# Designing a minibinder against a Planctomycetota phosphatase

The target was a low molecular weight phosphatase family protein from a Planctomycetota bacterium.

Target sequence: MEHGLDSTTRTVLFLCTGNYYRSRFAEHYFNALAAAAGLAWRALSRGLRLSPNNPGPISRQTVRWLGERGIVSAEPSRFPMPVGESDLHTADLVVALKETEHRPLLETLFARYADRVHYWCIHDQDCATPEEALPALAGRIEELIRDLAAGRSTPGHRA

Starting binder sequence: QPIKLSEKKKRELLRKLIKPALMRIKAGETYEEIYDYLMSFTMEYDILREVEEILPAVAELMQ

The two are predicted to dock like this:
């Protein structure tokens, strides 16, 4: 069939700055919840500005928080990946996790996509720890899953 | 506009990029993935020539 119907699985692309910590958690948490709910959505993640200073492929805190939720990281050896234009073009939904940090990067690097991205406000907080940031992010992921299951994923895009 | 760096700072940055690139090669990344990683820094910093100078050595290591 010509329709590309294995592509009936929709994709959400999570963006953070380094693709080391926050967006990696979002990707794996989303995928675990979507699988459990039988939802035809899959998450990917990319970084807007990778760091040369990461000591490994993924934050140990991301792995710990996933593990505490019973989720084994599917790709613990995968290193951060930079976002490309084709990633932004292909995804059915693009979510940048912290608007104040990520919108300027998107406007500089991918201006024509900056207004198509959904921005969350997952603060690193000026003094926030991972223990504070990850629960907020987890809650937003759970909310997104509920919206997608109810058919509300792309407000205003039905036309 | 990439950020311009002194020659000293370019060398410091390149040294910082090489170790993670080697770790990525050991982890089984493809040449395209290593290329994308290194090139992503040329969008922020004015080091395109320097990255291009090390790419042949990267390709050689991955044969």
């Amino acid at each position: 069939m010509e329709h590309g119907l294995d592509s009936t699985t929709r994709t959400v692309l999570f963006l953070c700055t380094g693709n080391y910590y926050r967006s990696r958690f979002a990707e794996h948490y989303f995928n675990a919840l979507a699988a459990a709910a039988g939802l035809a959505w899959r998450a990917l993640s990319r970084g807007l500005r990778l760091s040369p200073n990461n000591p490994g492929p993924i934050s140990r805190q991301t792995v710990r928080w996933l593990g505490e939720r019973g989720i084994v990281s599917a790709e613990p050896s995968r290193f951060p990946m930079p976002v490309g234009e084709s990633d932004l073009h292909t995804a059915d939904l693009v979510v940048a996790l912290k608007e104040t940090e990520h919108r300027p990067l998107l406007e500089t690097l991918f201006a024509r996509y900056a207004d198509r991205v959904h921005y969350w406000c997952i603060h690193d907080q000026d003094c926030a720890t991972p223990e504070e940031a990850l629960p907020a992010l987890a809650g937003r992921i759970e909310e997104l899953i509920r919206d997608l299951a109810a058919g509300r994923s792309t407000p205003g895009h039905r036309a | 506009q990439p950020i311009k760096l002194s020659e000293k700072k370019k060398r410091e940055l390149l040294r910082k990029l090489i170790k993670p690139a080697l770790m990525r090669i050991k982890a089984g990344e493809t040449y395209e993935e290593i290329y994308d990683y290194l090139m992503s820094f040329t969008m922020e910093y004015d080091i395109l020539r320097e990255v291009e100078e090390i790419l042949p050595a990267v390709a050689e290591l991955m044969q």

All structures and changes in binding described here were predicted by computer, and none was measured experimentally.

## Round 1: D36I

The binder mutation D36I heavily underperformed the starting design in silico. On helix 2, D36 had only grazed target P82, yet with isoleucine the binder could not be placed with confidence. So slight a contact did not explain the loss, though a branched hydrophobic side chain may have fitted poorly there. The starting design remained the template, the best design so far and the basis for further mutations.

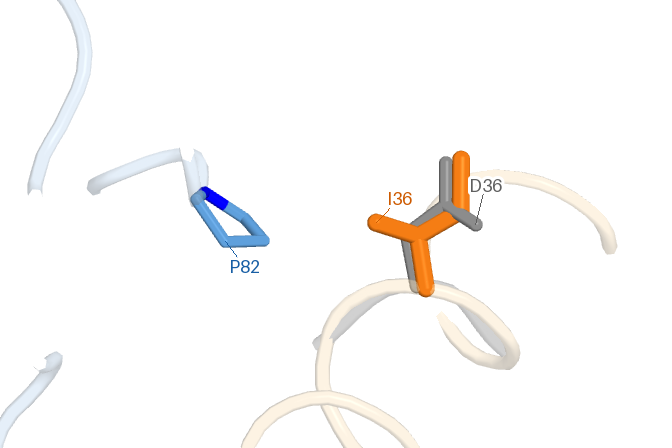
Binder mutation D36I beside target P82, with the old side chain in gray, the new one in orange and the target in blue. Only one of the repeated predictions is pictured each time, with dashes for its possible hydrogen bonds; only those that persist from model to model count as bonds in the text.

## Round 2: E29K, E33Q and E44D

Together, E29K, E33Q and E44D underperformed by a wide margin and were dropped. Binder E29, in a loop, had brushed target F79, and E33, on helix 2, had brushed target M81. Further along that helix, E44 had packed against target R49 and formed a salt bridge with it.

No reliable complex emerged for the variant. Aspartate keeps the charge of glutamate but is one carbon shorter, so lost reach toward R49 was a plausible cause, although this round could not separate the three mutations.

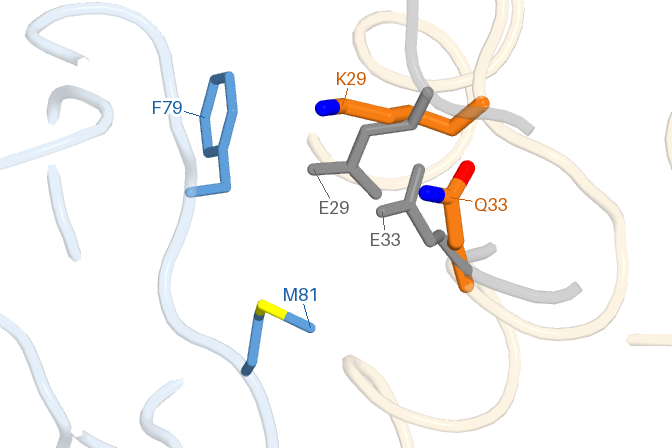
E33Q and E29K near target F79 and M81, with the variant laid onto the template's pose.

## Round 3: P20Y and D36A

The pair P20Y and D36A outperformed the template in silico. On helix 1, P20 had made only glancing contact with target P52, whereas Y20 formed a hydrogen bond to the backbone of target N54. Binder L13 also came to rest against P52. A36, like the aspartate before it, hardly met target P82.

The new contacts may have helped, as may replacing proline and aspartate with residues better suited to a helix. Neither mutation could be credited alone, and both entered the template.

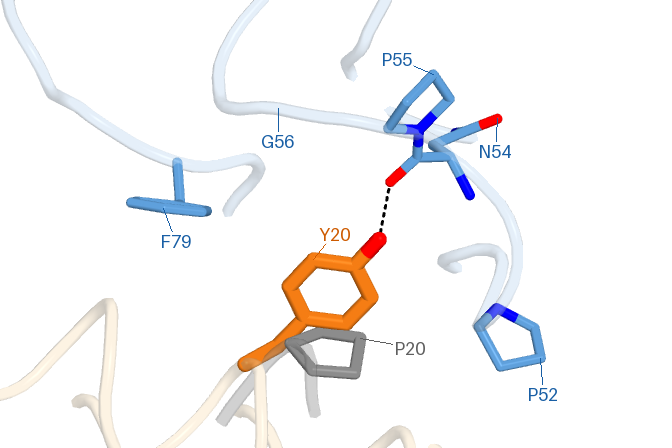
P20Y among target P52, N54, P55, G56 and F79.

## Round 4: K16H, R24F and A36L

With K16H, R24F and A36L, the design underperformed severely, so the template stood. On helix 1, K16 had hydrogen-bonded to target N53, while R24 had lain against target F79 and bonded to the backbone of target P80. Histidine has less reach than lysine, and a phenylalanine side chain cannot donate that backbone bond. A36L also put bulk near target P82, as D36I had. Any of these could have left the variant without a dependable binding mode.

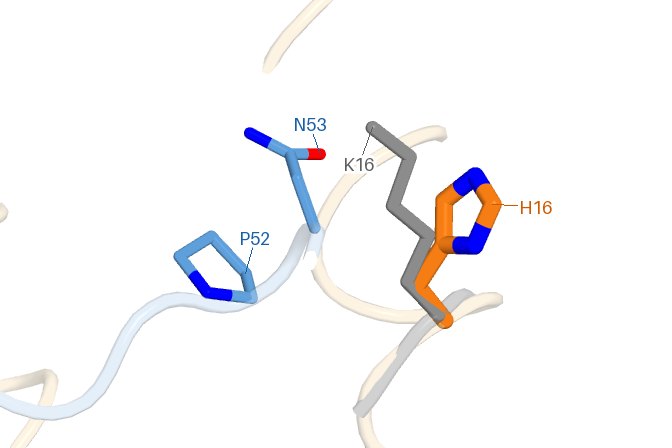
K16H near target P52 and N53, with the variant superimposed on the template's pose.

## Round 5: Y35K

Y35K performed on a par with the template and was not kept. Although position 35 lay on helix 2, neither tyrosine nor lysine made lasting contact with the target, which probably explained why such a large chemical change mattered so little.

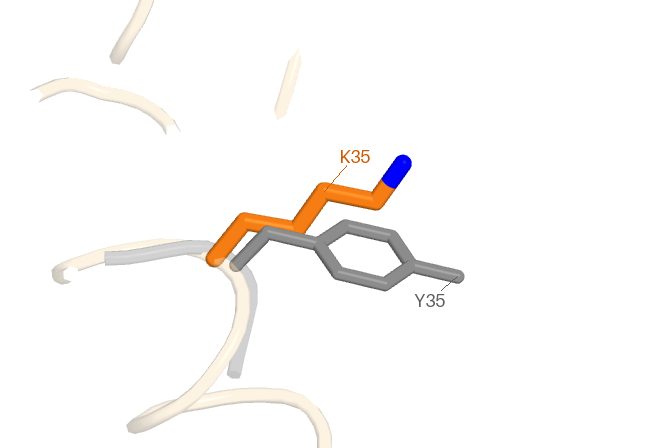
Y35K, with no target residue near enough to be drawn.

## Round 6: M43T

On its own, M43T underperformed in silico, and methionine stayed. Both side chains at this helix 2 position packed against target L109, so the contacts did not account for the drop.

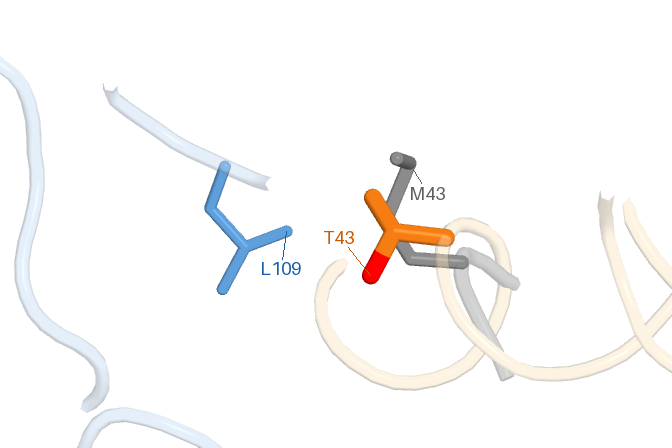
M43T beside target L109.

## Round 7: E44D

Tested alone, E44D greatly underperformed the template and was rejected. Binder E44 had rested against target R49, though without the salt bridge of the starting design. With aspartate, the binder's position became uncertain.

Keeping the negative charge was therefore not enough. The shorter side chain probably offered less surface to pack against the arginine, and it may also have weakened the helix.

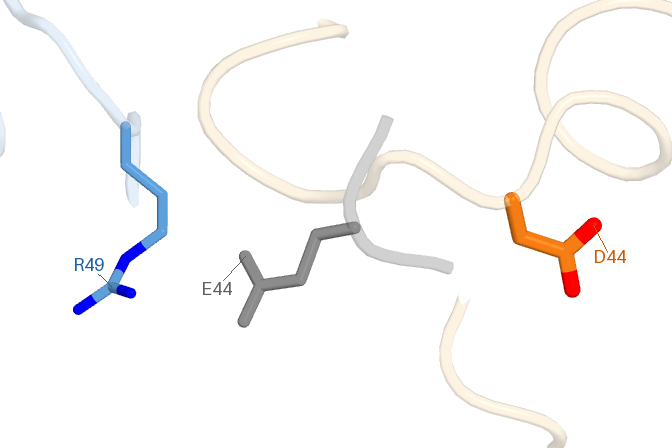
E44D and target R49, with the variant overlaid on the template's pose.

## Round 8: R24N and S40P

The variant carrying R24N and S40P underperformed sharply and was discarded. Binder R24 had engaged target F79 and P80, and S40 on helix 2 had sat against target P82. After the mutations, no convincing arrangement of the two proteins was found. Asparagine may have been too short to replace arginine, and proline, which lacks a backbone NH, may have distorted helix 2.

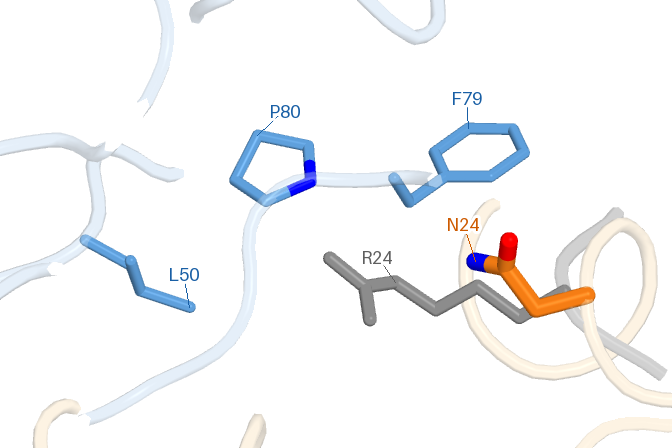
R24N near target L50, F79 and P80, with the variant placed in the template's pose.

## Round 9: I3K, Y20N and E33Q

In combination, I3K, Y20N and E33Q outperformed the template, and all three were carried forward. The hydrogen bond from binder position 20 moved from the backbone of target N54 to that of target P52, a bond suited to asparagine's short amide side chain.

Binder position 3, in a loop, had no persistent target contact before or after, and Q33 skimmed target M81 as E33 had. Y20N made the most visible difference, but its contribution was not isolated.

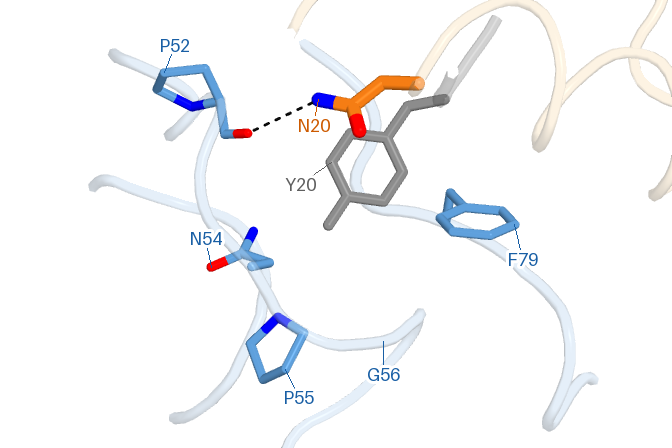
Y20N among target P52, N54, P55, G56 and F79.

## Round 10: E29R, Y37H and F41K

Introducing E29R, Y37H and F41K made the design underperform drastically, and none was retained. On helix 2, Y37 had packed against target L50, and F41 had covered target L50, S51 and P52. Binder E29 had been only a marginal neighbor of target F79.

The variant had no trustworthy placement. A likely reason was that two large aromatic rings on a mostly nonpolar loop had given way to more polar side chains, one of them charged.

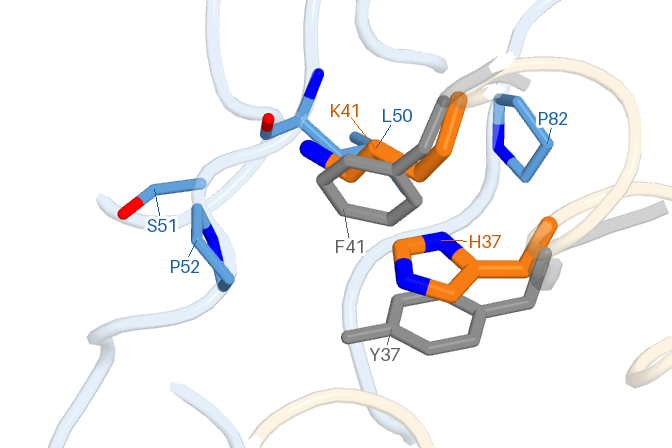
F41K and Y37H near target L50, S51, P52 and P82, with the variant laid onto the template's pose.

## Round 11: L17Y

L17Y strongly underperformed in silico, so leucine was kept. On helix 1, L17 had lightly touched target P52. Tyrosine packed against that proline more fully, but binder L13 lost its own contact with it. The larger ring may have displaced its neighbor, so that a gain at one residue came at a greater cost to the whole interface.

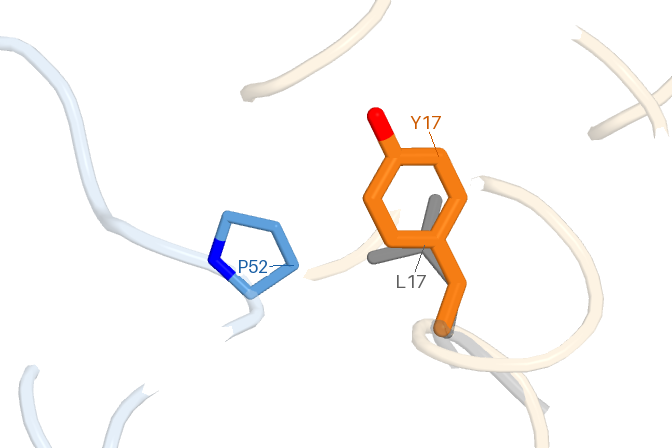
L17Y beside target P52.

## Round 12: M43T

Repeated on the newer template, M43T roughly matched it and was not adopted. Methionine and threonine again both lay against target L109. The contacts did not show why the result differed from round 6, but the comparison suggested that the cost of a mutation depended on the surrounding sequence.

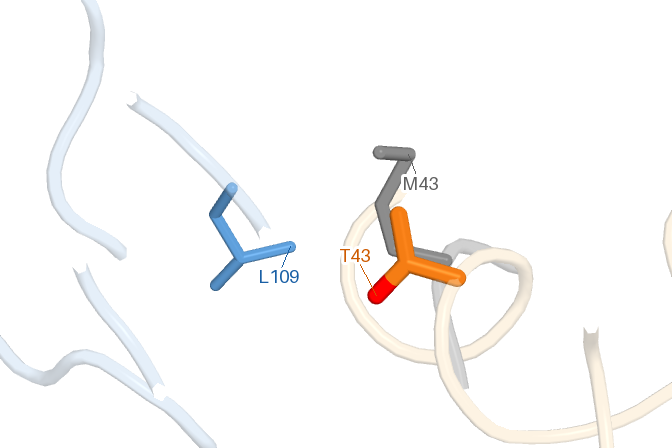
M43T next to target L109.

## Round 13: E50D, E52I and P56D

The mutations E50D, E52I and P56D left performance essentially level, and the template was unchanged. All three sat on binder helix 3, and none of the old or new residues held a stable contact with the target. As in round 5, changes outside the contact surface appeared to be tolerated.

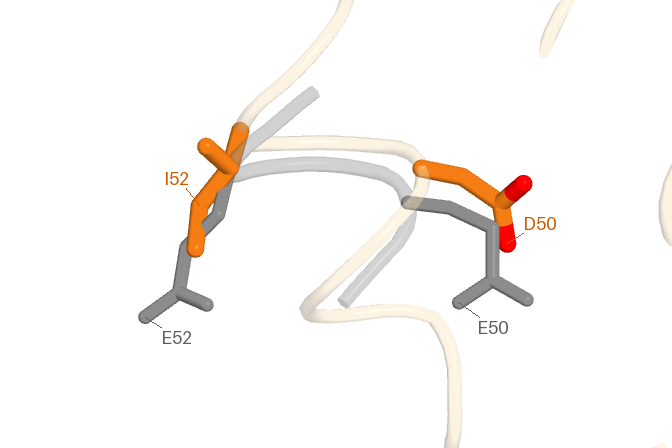
E50D and E52I, with no target residue close enough to be drawn.

## Round 14: A27I, F41L and E44K

A design with A27I, F41L and E44K underperformed by a large margin and was set aside. Binder A27, on helix 1, had fitted against target F79, while F41 had spanned target L50 to P52 and E44 had met target R49.

The variant's binding geometry was uncertain. Isoleucine could have crowded F79, leucine could have covered less of the loop, and lysine could have repelled R49, but these effects were not separable.

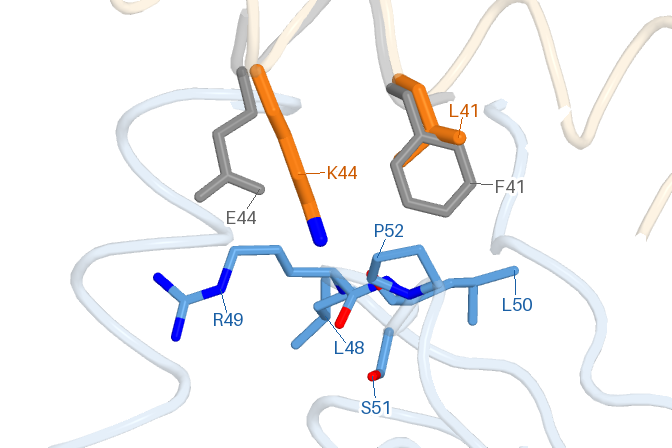
F41L and E44K near target L48 through P52, with the variant superimposed on the template's pose.

## Round 15: M23R, E29Y and E44K

M23R, E29Y and E44K jointly underperformed, leaving the template as it was. On helix 1, R23 packed against target F79 as methionine had. Binder Y29 gained both packing on F79 and a hydrogen bond to its backbone, but binder A27 lost contact with that residue.

Binder K44 still lay against target R49, now bringing two positive charges together. Repulsion there, or the rearrangement around F79, may have outweighed the new contacts.

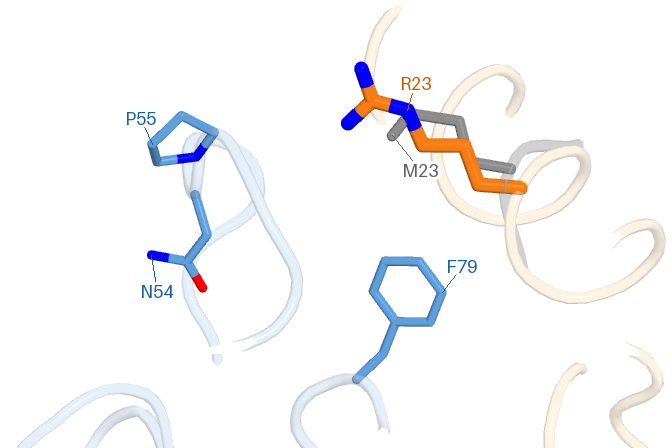
M23R near target N54, P55 and F79.

## Round 16: S40M

The single mutation S40M underperformed in silico and was not taken up. Serine had nestled against target P82, whereas methionine reached toward target R49 and L50 instead. The exchange suggested that a small residue beside P82 suited this site better than a long one extending elsewhere.

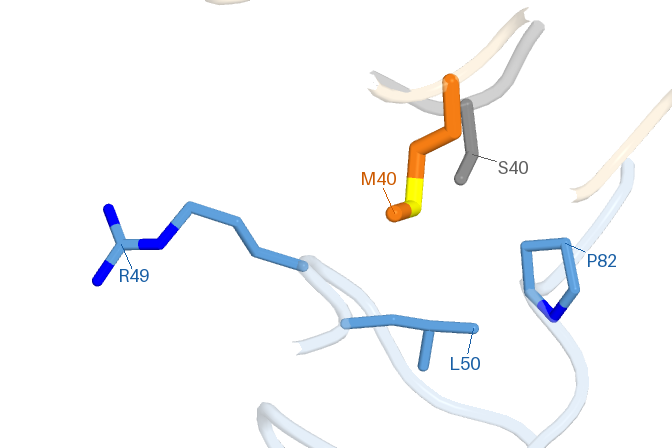
S40M with target R49, L50 and P82.

## Round 17: E44F

With E44F, the design outperformed the template and replaced it. Phenylalanine kept the packing against target R49 and added contacts with target L105 and L109, both in helical structure. The adjacent binder loop residue Y45 also gained a hydrogen bond to R49.

Position 44 thus did not require a negative charge. The ring probably helped by covering the nonpolar leucines, while Y45 supplied a polar partner for the arginine.

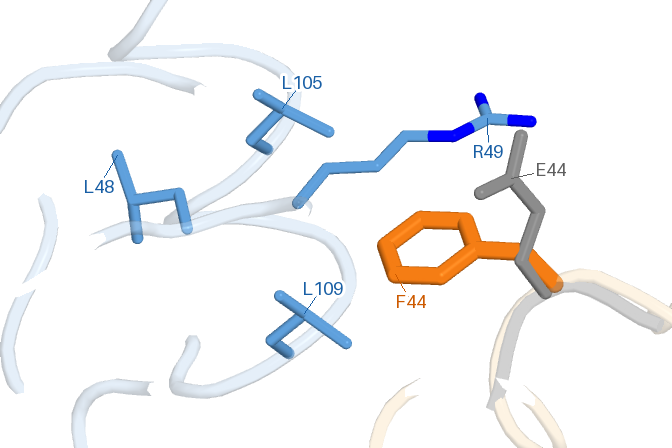
E44F among target L48, R49, L105 and L109.

## Round 18: R24L

R24L underperformed the template, and arginine was retained. Leucine preserved the packing against target F79 but lost the hydrogen bond to the backbone of target P80. This suggested that arginine did two jobs, packing on the ring and donating a bond from its charged tip, and that leucine could replace only the first.

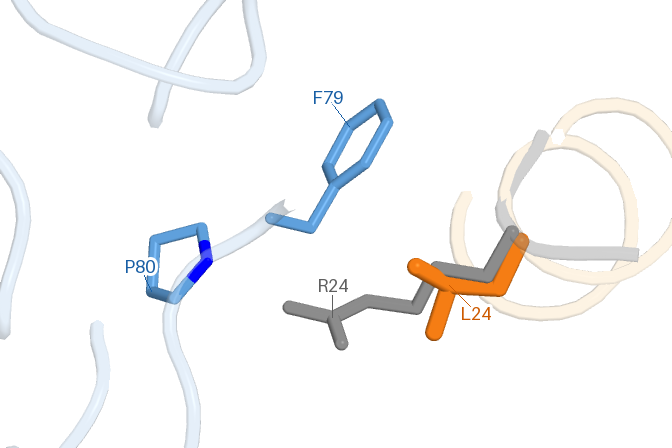
R24L beside target F79 and P80.

## The final design

The best design came from round 17 and far outperformed the start in silico, with a confidently predicted interface. Relative to the starting binder, it carried I3K, P20N, E33Q, D36A and E44F.

Final binder sequence: QPKKLSEKKKRELLRKLIKNALMRIKAGETYEQIYAYLMSFTMFYDILREVEEILPAVAELMQ

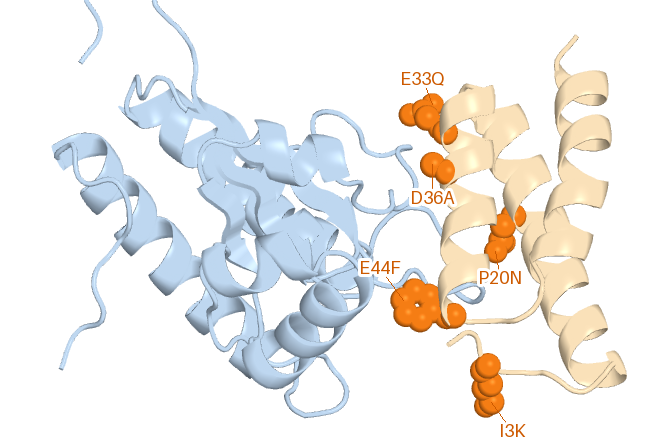
The whole final complex, with the target in pale blue, the binder in pale orange and the side chains that differ from the start as orange spheres.

## What the predictions favored for this target

The predictions favored a binder that laid two helices across the target loops around P52 and F79, combining nonpolar packing with hydrogen bonds to exposed backbone. On helix 1, L13 and K16 packed against target P52, K16 bonded to target N53, and the amide of N20 bonded to the P52 backbone. Binder M23, R24 and the small A27 surrounded target F79, with position 24 best served by a long donor able to reach target P80.

On helix 2, the favored design had aromatic Y37 and F41 over target L50, and small residues at 36 and 40 beside target P82. Methionine at 43 met target L109, and an aromatic ring at 44 linked target R49 with L105 and L109, supported by binder Y45. The preferences at 16, 20, 23, 27, 37 and 41 were less certain, because those positions changed only alongside others.

The predictions argued against bulk at binder positions 36 and 40, tyrosine at 17, aspartate at 44 and loss of the hydrogen bond at 24. More tentatively, they disfavored a positive charge facing target R49 and removal of the large rings at 37 and 41.